An isoleucine on a loop of the target, a DUF4265 domain-containing protein from Acinetobacter, marked the site we will look at. Beside it lay strands bearing methionine, phenylalanine and leucine, with acidic residues nearby. Our binder was a nanobody. None of its variants was made or tested, so every structure and binding effect here is a prediction.

Here is the target: MNTSHSVVIKNDVDQEDMKLLTSFIFDTPESDILIFNIYDDVNLDENLLFCMVSLLKGDVFCELFFTNTPNTSPDIFLSKLKKWTLDNEIIFYVSDFNSECDDGCFHRIENGNVTREYLSMDGDDNCFFN

And here is the starting nanobody: EVKLVESGGGLVQPGGSLRLSCAASGFRVGNLRMGWYRQTPGKQRDLVADIFGIDNTNYGDSVKGRFTISRDNTKNTVYLQMNSLKPEDTAVYYCAALHWGLLERYYWGQGTQVTVSS

This is the structural model for those sequences.
Amino acid sequence: MNTSHSVVIKNDVDQEDMKLLTSFIFDTPESDILIFNIYDDVNLDENLLFCMVSLLKGDVFCELFFTNTPNTSPDIFLSKLKKWTLDNEIIFYVSDFNSECDDGCFHRIENGNVTREYLSMDGDDNCFFN
Amino acid sequence: EVKLVESGGGLVQPGGSLRLSCAASGFRVGNLRMGWYRQTPGKQRDLVADIFGIDNTNYGDSVKGRFTISRDNTKNTVYLQMNSLKPEDTAVYYCAALHWGLLERYYWGQGTQVTVSS
């Protein structure tokens, strides 16, 4: 059972884009979504959905880590991301939860299509394609 | 940048108690998954306890009911209260911060020795 979700975003997105995406994925009003990073001094309110943002360098822009979410299966999470890419020019990367890939292999989601791509991260948050 | 400094280890008799502290800098302890791990020579680091989000906690089976993880967001510090200590609890204890997600990263402290013996 997966109690948290994560997505890497290739494209530059701002905080409002992050809220709109999160709202769509989890069917949650934007006013119930808290966006923060590891440095922010925030009070975690149990009534809010948490979206922690980690900015990355290199070939991708950021990772969104979702917690305190409604129960959402990995299949629904993937389906929502695919639908989002039909209406928005954006590329997502998510883990292959069924593990048909080696380490570093991700599902790449673009324009409703899911393909495979390898990402690597070094100790300085650099993320690059292989 | 991200730094974790453990303290509070030492020598204690069986049945005794110790409180470990992990002072963090470079991030807020409430925003990451914080944990205590322990290691004996020649073995992997084992999860002892972790805490994340709003007071979600996990414990290793061998310490459940005896150890309590907590945090003080004002002091940016995580604690491990260890009660009813046994010789098998002897290990180096490490504080860890996990950047939980697809691109997982662990940040580790230097460790503090706990020795439980007569």

Numbering runs sequentially along each chain, without an antibody scheme. At the start, the binder's first recognition loop, CDR1, gathered around that isoleucine, target I38. In CDR2, I54 lay against target L44, D45, E46 and F50. CDR3 stretched across the strands, and its R105 formed a salt bridge with target D125.

## Design 1: R28K

With R28K in CDR1, predicted target engagement was comparable to the start. Lysine kept the positive charge and the backbone hydrogen bond to target I38. It also met target D41, while binder L103 gained a backbone hydrogen bond to target E63, but the starting design stayed.

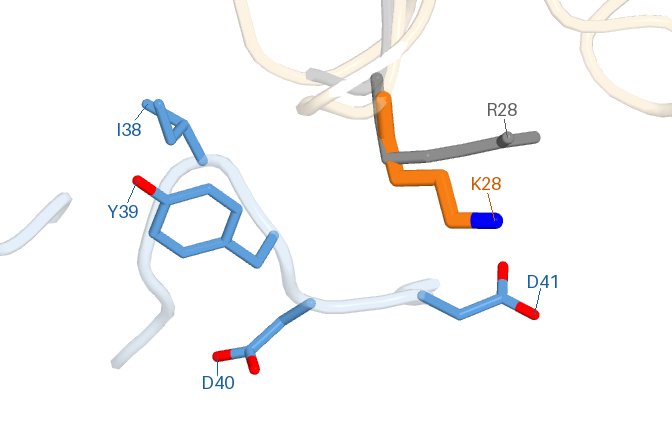
R28K beside target I38, Y39, D40 and D41, with the old side chain gray, the new one orange and target residues blue. Throughout, dashed lines are the polar contacts of just the one model drawn; the description keeps to bonds found in a majority of the models.

## Design 2: G101L

Under G101L in CDR3, predicted affinity hardly moved. Glycine had only grazed the target, whereas leucine rested on target F65 and made a backbone hydrogen bond to E63. Binder W100 gained contacts too, but I54 and L103 lost some, perhaps cancelling the gains. Glycine stayed.

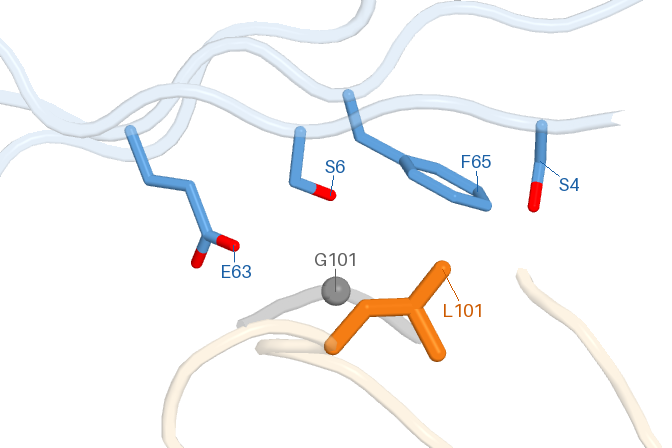
G101L with target S4, S6, E63 and F65.

## Design 3: L102I

With L102I in CDR3, the design likely ranked alongside the start in predicted binding. Isoleucine kept target F106 and the backbone hydrogen bond to E63, but traded target S6, V7, V94 and S95 for V8. This surface seemed to accept either hydrophobic shape, and leucine remained.

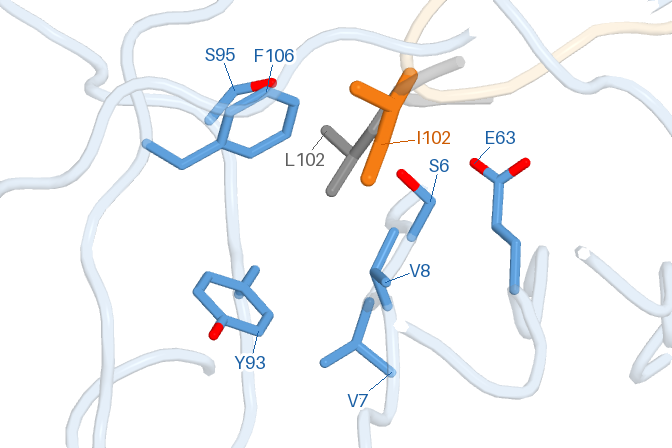
L102I among target residues including S6, V8, E63 and F106.

## Design 4: H99V

With H99V in CDR3, the modelled binder held the target about as firmly. Histidine had hydrogen-bonded to target S54, while valine only brushed M52 and S54. That bond apparently contributed little, and the start remained the best design so far.

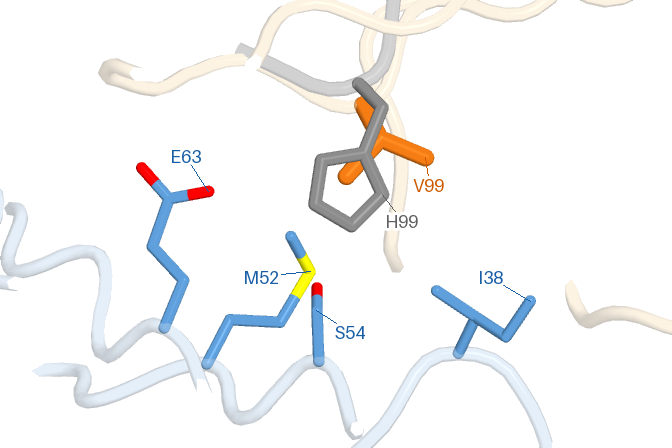
H99V near target I38, M52, S54 and E63.

## Design 5: W100P

For predicted binding, W100P in CDR3 was beneficial. Tryptophan had leaned on target F65, and the much smaller proline reached both F65 and M52. Its nonpolar ring suited those partners and, by restricting the backbone, may also have steadied the loop. This became the best design so far.

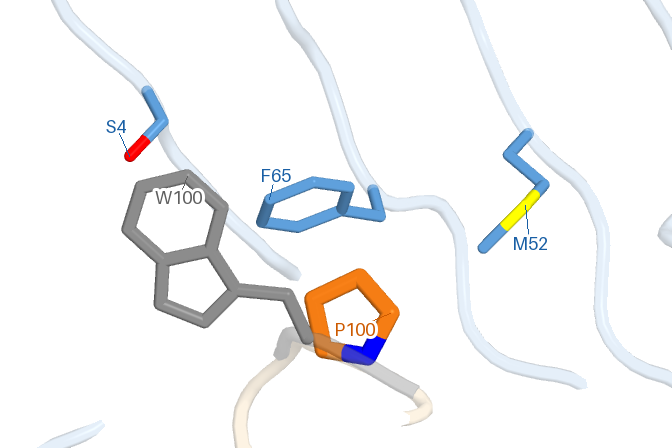
W100P with target S4, M52 and F65.

## Design 6: N56R+L98Y

With N56R+L98Y, predicted engagement improved greatly over the best design so far. Neither old residue had steady contact with the target. Afterwards, the arginine in CDR2 merely skimmed target N2, and the tyrosine in CDR3 still had no lasting partner.

Elsewhere, binder L102 exchanged target S95 for L119, binder L103 exchanged target M121 for D125, and binder H99 lost its bond to target S54. CDR3 may have settled differently, but these contacts did not explain so large a gain, and neither replacement could be credited alone. Both were carried forward with W100P.

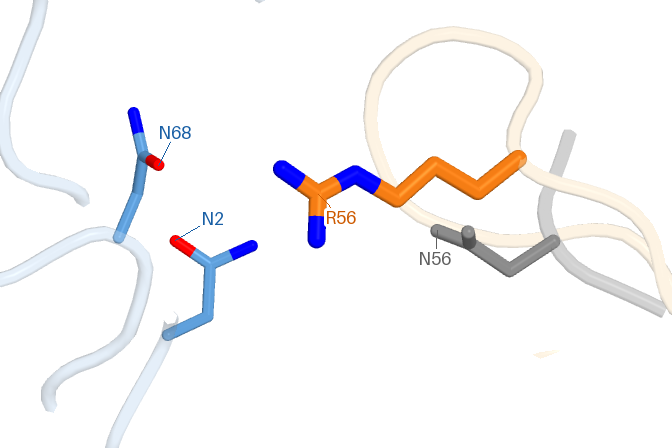
N56R with target N2 and N68.

## Design 7: R28K

Under R28K, now on this new background, computed affinity stayed about level. Lysine gave up target Y39 but kept D41 and the backbone bond to I38. A bond between backbones needs no particular side chain, which may explain the tolerance. Arginine was retained.

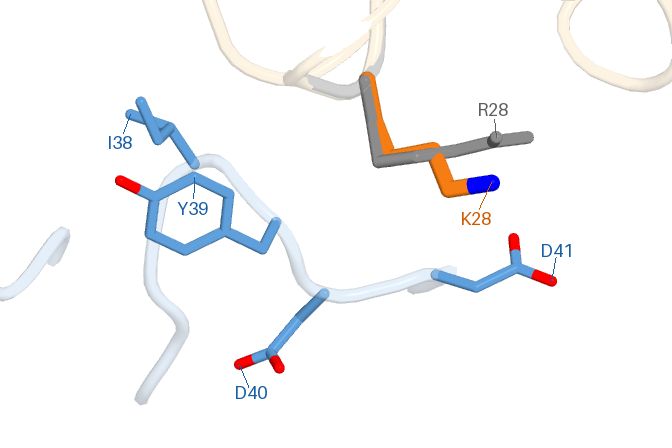
R28K beside the target loop from I38 to D41.

## Design 8: N31S+L32Y

With N31S+L32Y in CDR1, the binder was predicted to rank far below the best design so far. N31 had touched target F36 and I38 and hydrogen-bonded to the backbone of N37, I38 and D40. Binder L32 had nestled against target I38 and M52. The variant could not be placed reliably, so its contacts were unknown, and the pair was dropped.

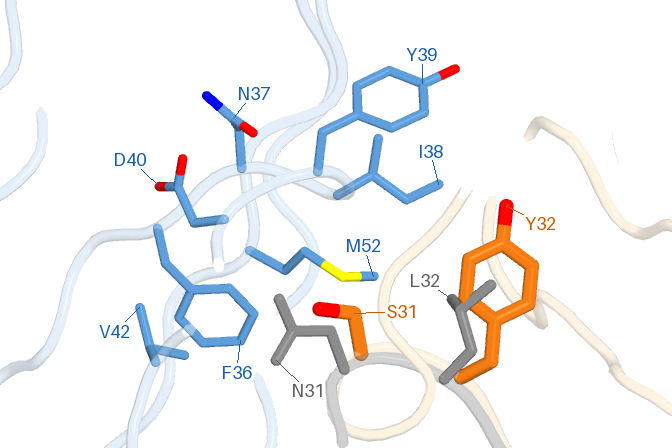
N31S+L32Y with target residues including F36, I38, D40 and M52.

## Design 9: L103V

With L103V in CDR3, the modelled binder held the target far less firmly. Leucine had reached target L56 and D125, whereas valine met M121 instead. Binder H99 regained its bond to target S54 without making up the loss. Valine is also hydrophobic, so reach or shape probably mattered. Leucine stayed.

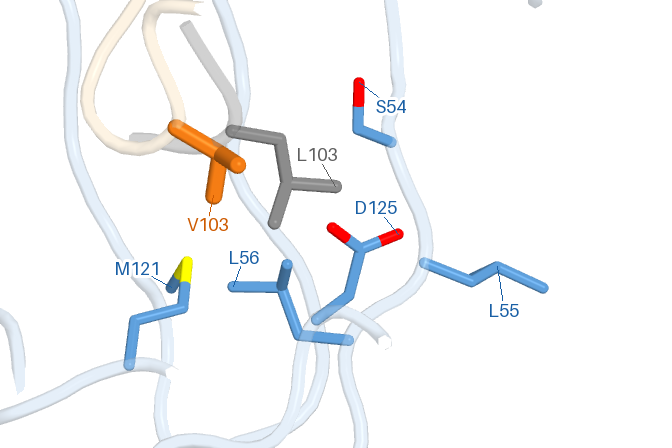
L103V near target S54, L55, L56, M121 and D125.

## Design 10: N31Y+R56H

For predicted binding, N31Y+R56H was very harmful. Tyrosine still lay against target F36 and I38, but its hydrogen bonds went to the backbone of D40 and V42, abandoning N37 and I38. Binder R28 lost its own bond to target I38 in favor of V42 and N43, and binder I54 left target L44 and F50.

The new histidine found no steady partner. The bulky tyrosine may have displaced CDR1, though the pairing left that unproven. Neither replacement was kept.

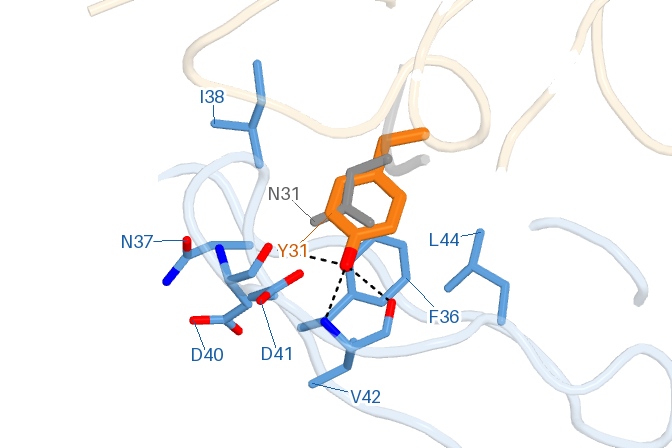
N31Y among target residues including F36, N37, I38, D40 and V42.

## Design 11: L32Y+P100R

With L32Y+P100R, predicted engagement fell sharply relative to the best design so far. The old residues had shared target M52, with leucine also meeting I38 and proline meeting F65. No dependable arrangement emerged for the variant. Larger, more polar side chains may have suited this oily patch poorly, and both were set aside.

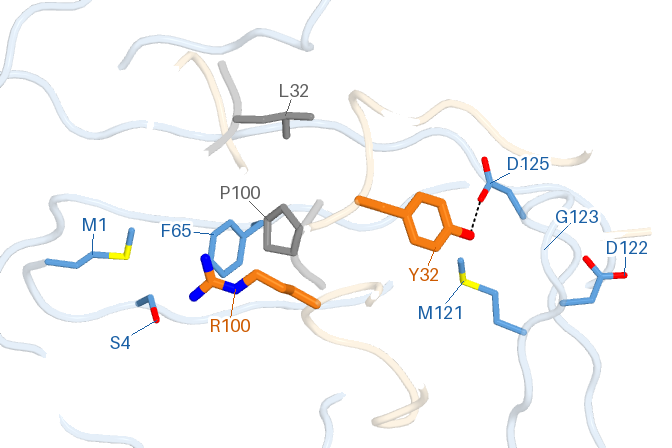
L32Y+P100R with target residues including F65, M121, D122 and D125.

## Design 12: I54P+P100N

Under I54P+P100N, expected affinity moved steeply downward. In CDR2, proline kept isoleucine's partners, target L44, E46 and F50. In CDR3, asparagine kept target F65 but lost M52. That loss could have mattered, as could altered backbone freedom in either loop. The pair was not kept.

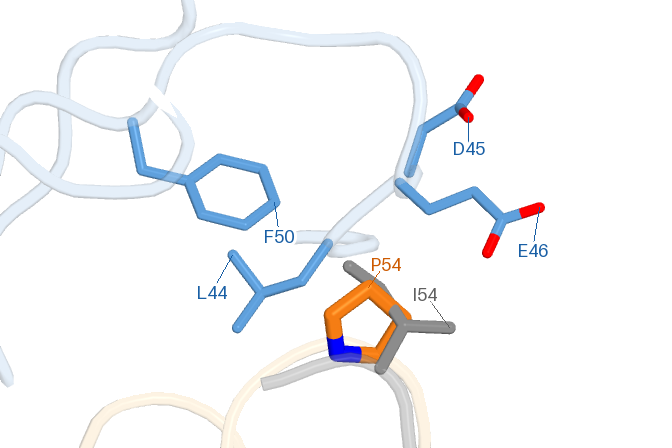
I54P with target L44, D45, E46 and F50.

## Design 13: L32S+G53M

With L32S+G53M, the design likely ranked far below the best design so far in predicted binding. Small, polar serine replaced the leucine that had met target I38 and M52. In CDR2, methionine added bulk where glycine had just grazed target L44. The resulting complex was too uncertain to interpret, and both replacements were dropped.

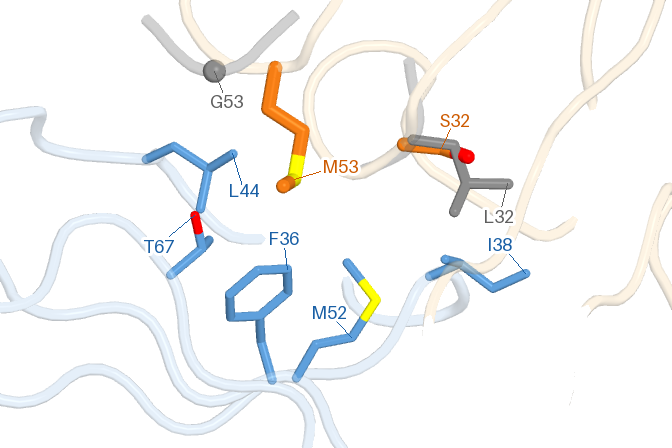
L32S+G53M with target F36, I38, L44, M52 and T67.

## Design 14: F52S

With F52S in CDR2, the binder was predicted to hold the target more firmly. Neither phenylalanine nor serine made lasting contact with the target, so direct contacts offered no explanation. Removing the ring may have let nearby binder loops settle more comfortably. This became the best design so far.

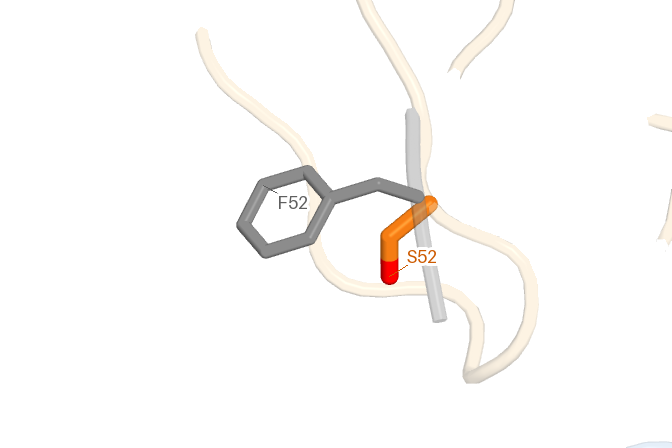
F52S, with no target residue close enough to be drawn.

## Design 15: R28V+I54Q

For computed binding, R28V+I54Q was harmful. In the best design so far, R28 had touched target Y39 and formed a salt bridge with D41; valine kept only the backbone bond to I38. At binder position 54, glutamine retained target F50 but lost L44 and E46. Either loss could have contributed, and neither replacement was carried forward.

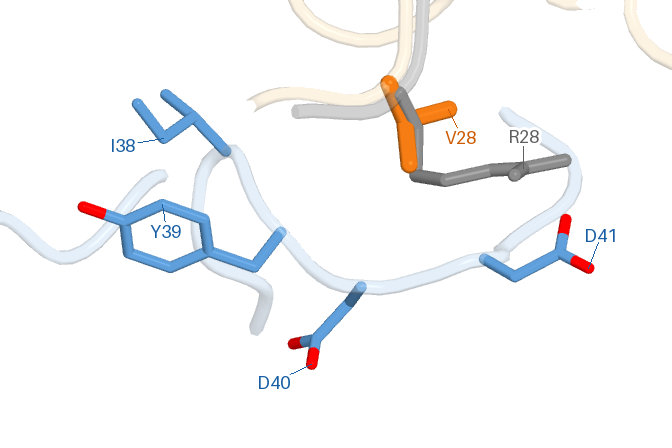
R28V beside target I38, Y39, D40 and D41.

## Design 16: L32F

With L32F alone, predicted engagement was greatly reduced. Phenylalanine stayed against target I38 and picked up Y39, but lost M52. Hydrophobicity was evidently not enough, and leucine's shape probably let it link the target's loop to its strand. Leucine stayed.

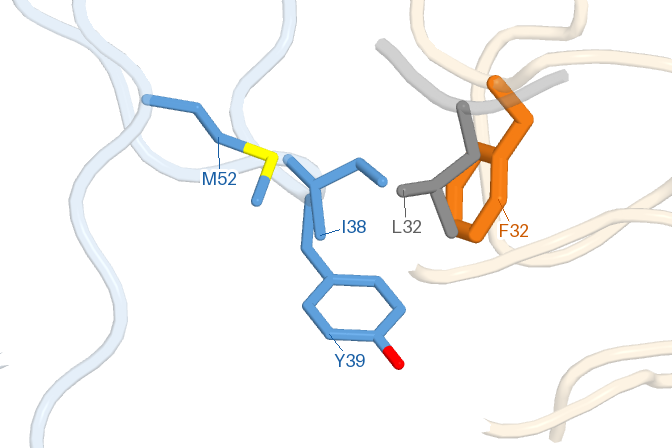
L32F with target I38, Y39 and M52.

## What this target wants

The best design overall was design 14, carrying F52S+N56R+L98Y+W100P. It ranked far above the start, with a confidently predicted interface.

Here is its sequence: EVKLVESGGGLVQPGGSLRLSCAASGFRVGNLRMGWYRQTPGKQRDLVADISGIDRTNYGDSVKGRFTISRDNTKNTVYLQMNSLKPEDTAVYYCAAYHPGLLERYYWGQGTQVTVSS

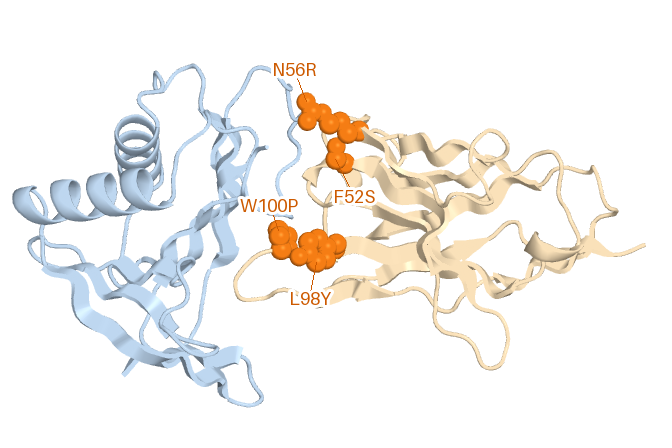
The whole final complex, with the target pale blue, the binder pale orange and the side chains that differ from the start as orange spheres.

So what should we take away? The predictions favored a CDR1 fitted closely around target I38. That meant F27 beside it, arginine or lysine at 28, asparagine at 31 bonding to the target backbone, and leucine at 32 reaching target M52. In CDR2, they favored keeping isoleucine at 54 against target L44 and F50, although positions 31 and 54 were changed only in pairs.

In CDR3, they favored proline at 100 against target M52 and F65, and leucine at 103 reaching target L56. Binder position 102 accepted leucine or isoleucine, and 99 and 101 each tolerated the replacement tried. Binder R105 paired with target D125 but, like F27, was never varied. Positions with little or no contact counted too, with serine preferred at binder position 52, and arginine at 56 together with tyrosine at 98.

The predictions argued against phenylalanine at 32 and valine at 103, and, less conclusively, against replacing N31 or putting polar side chains at 32, 54 or 100. On this target, the shape and reach of a side chain appeared to matter more than added bulk or extra contacts.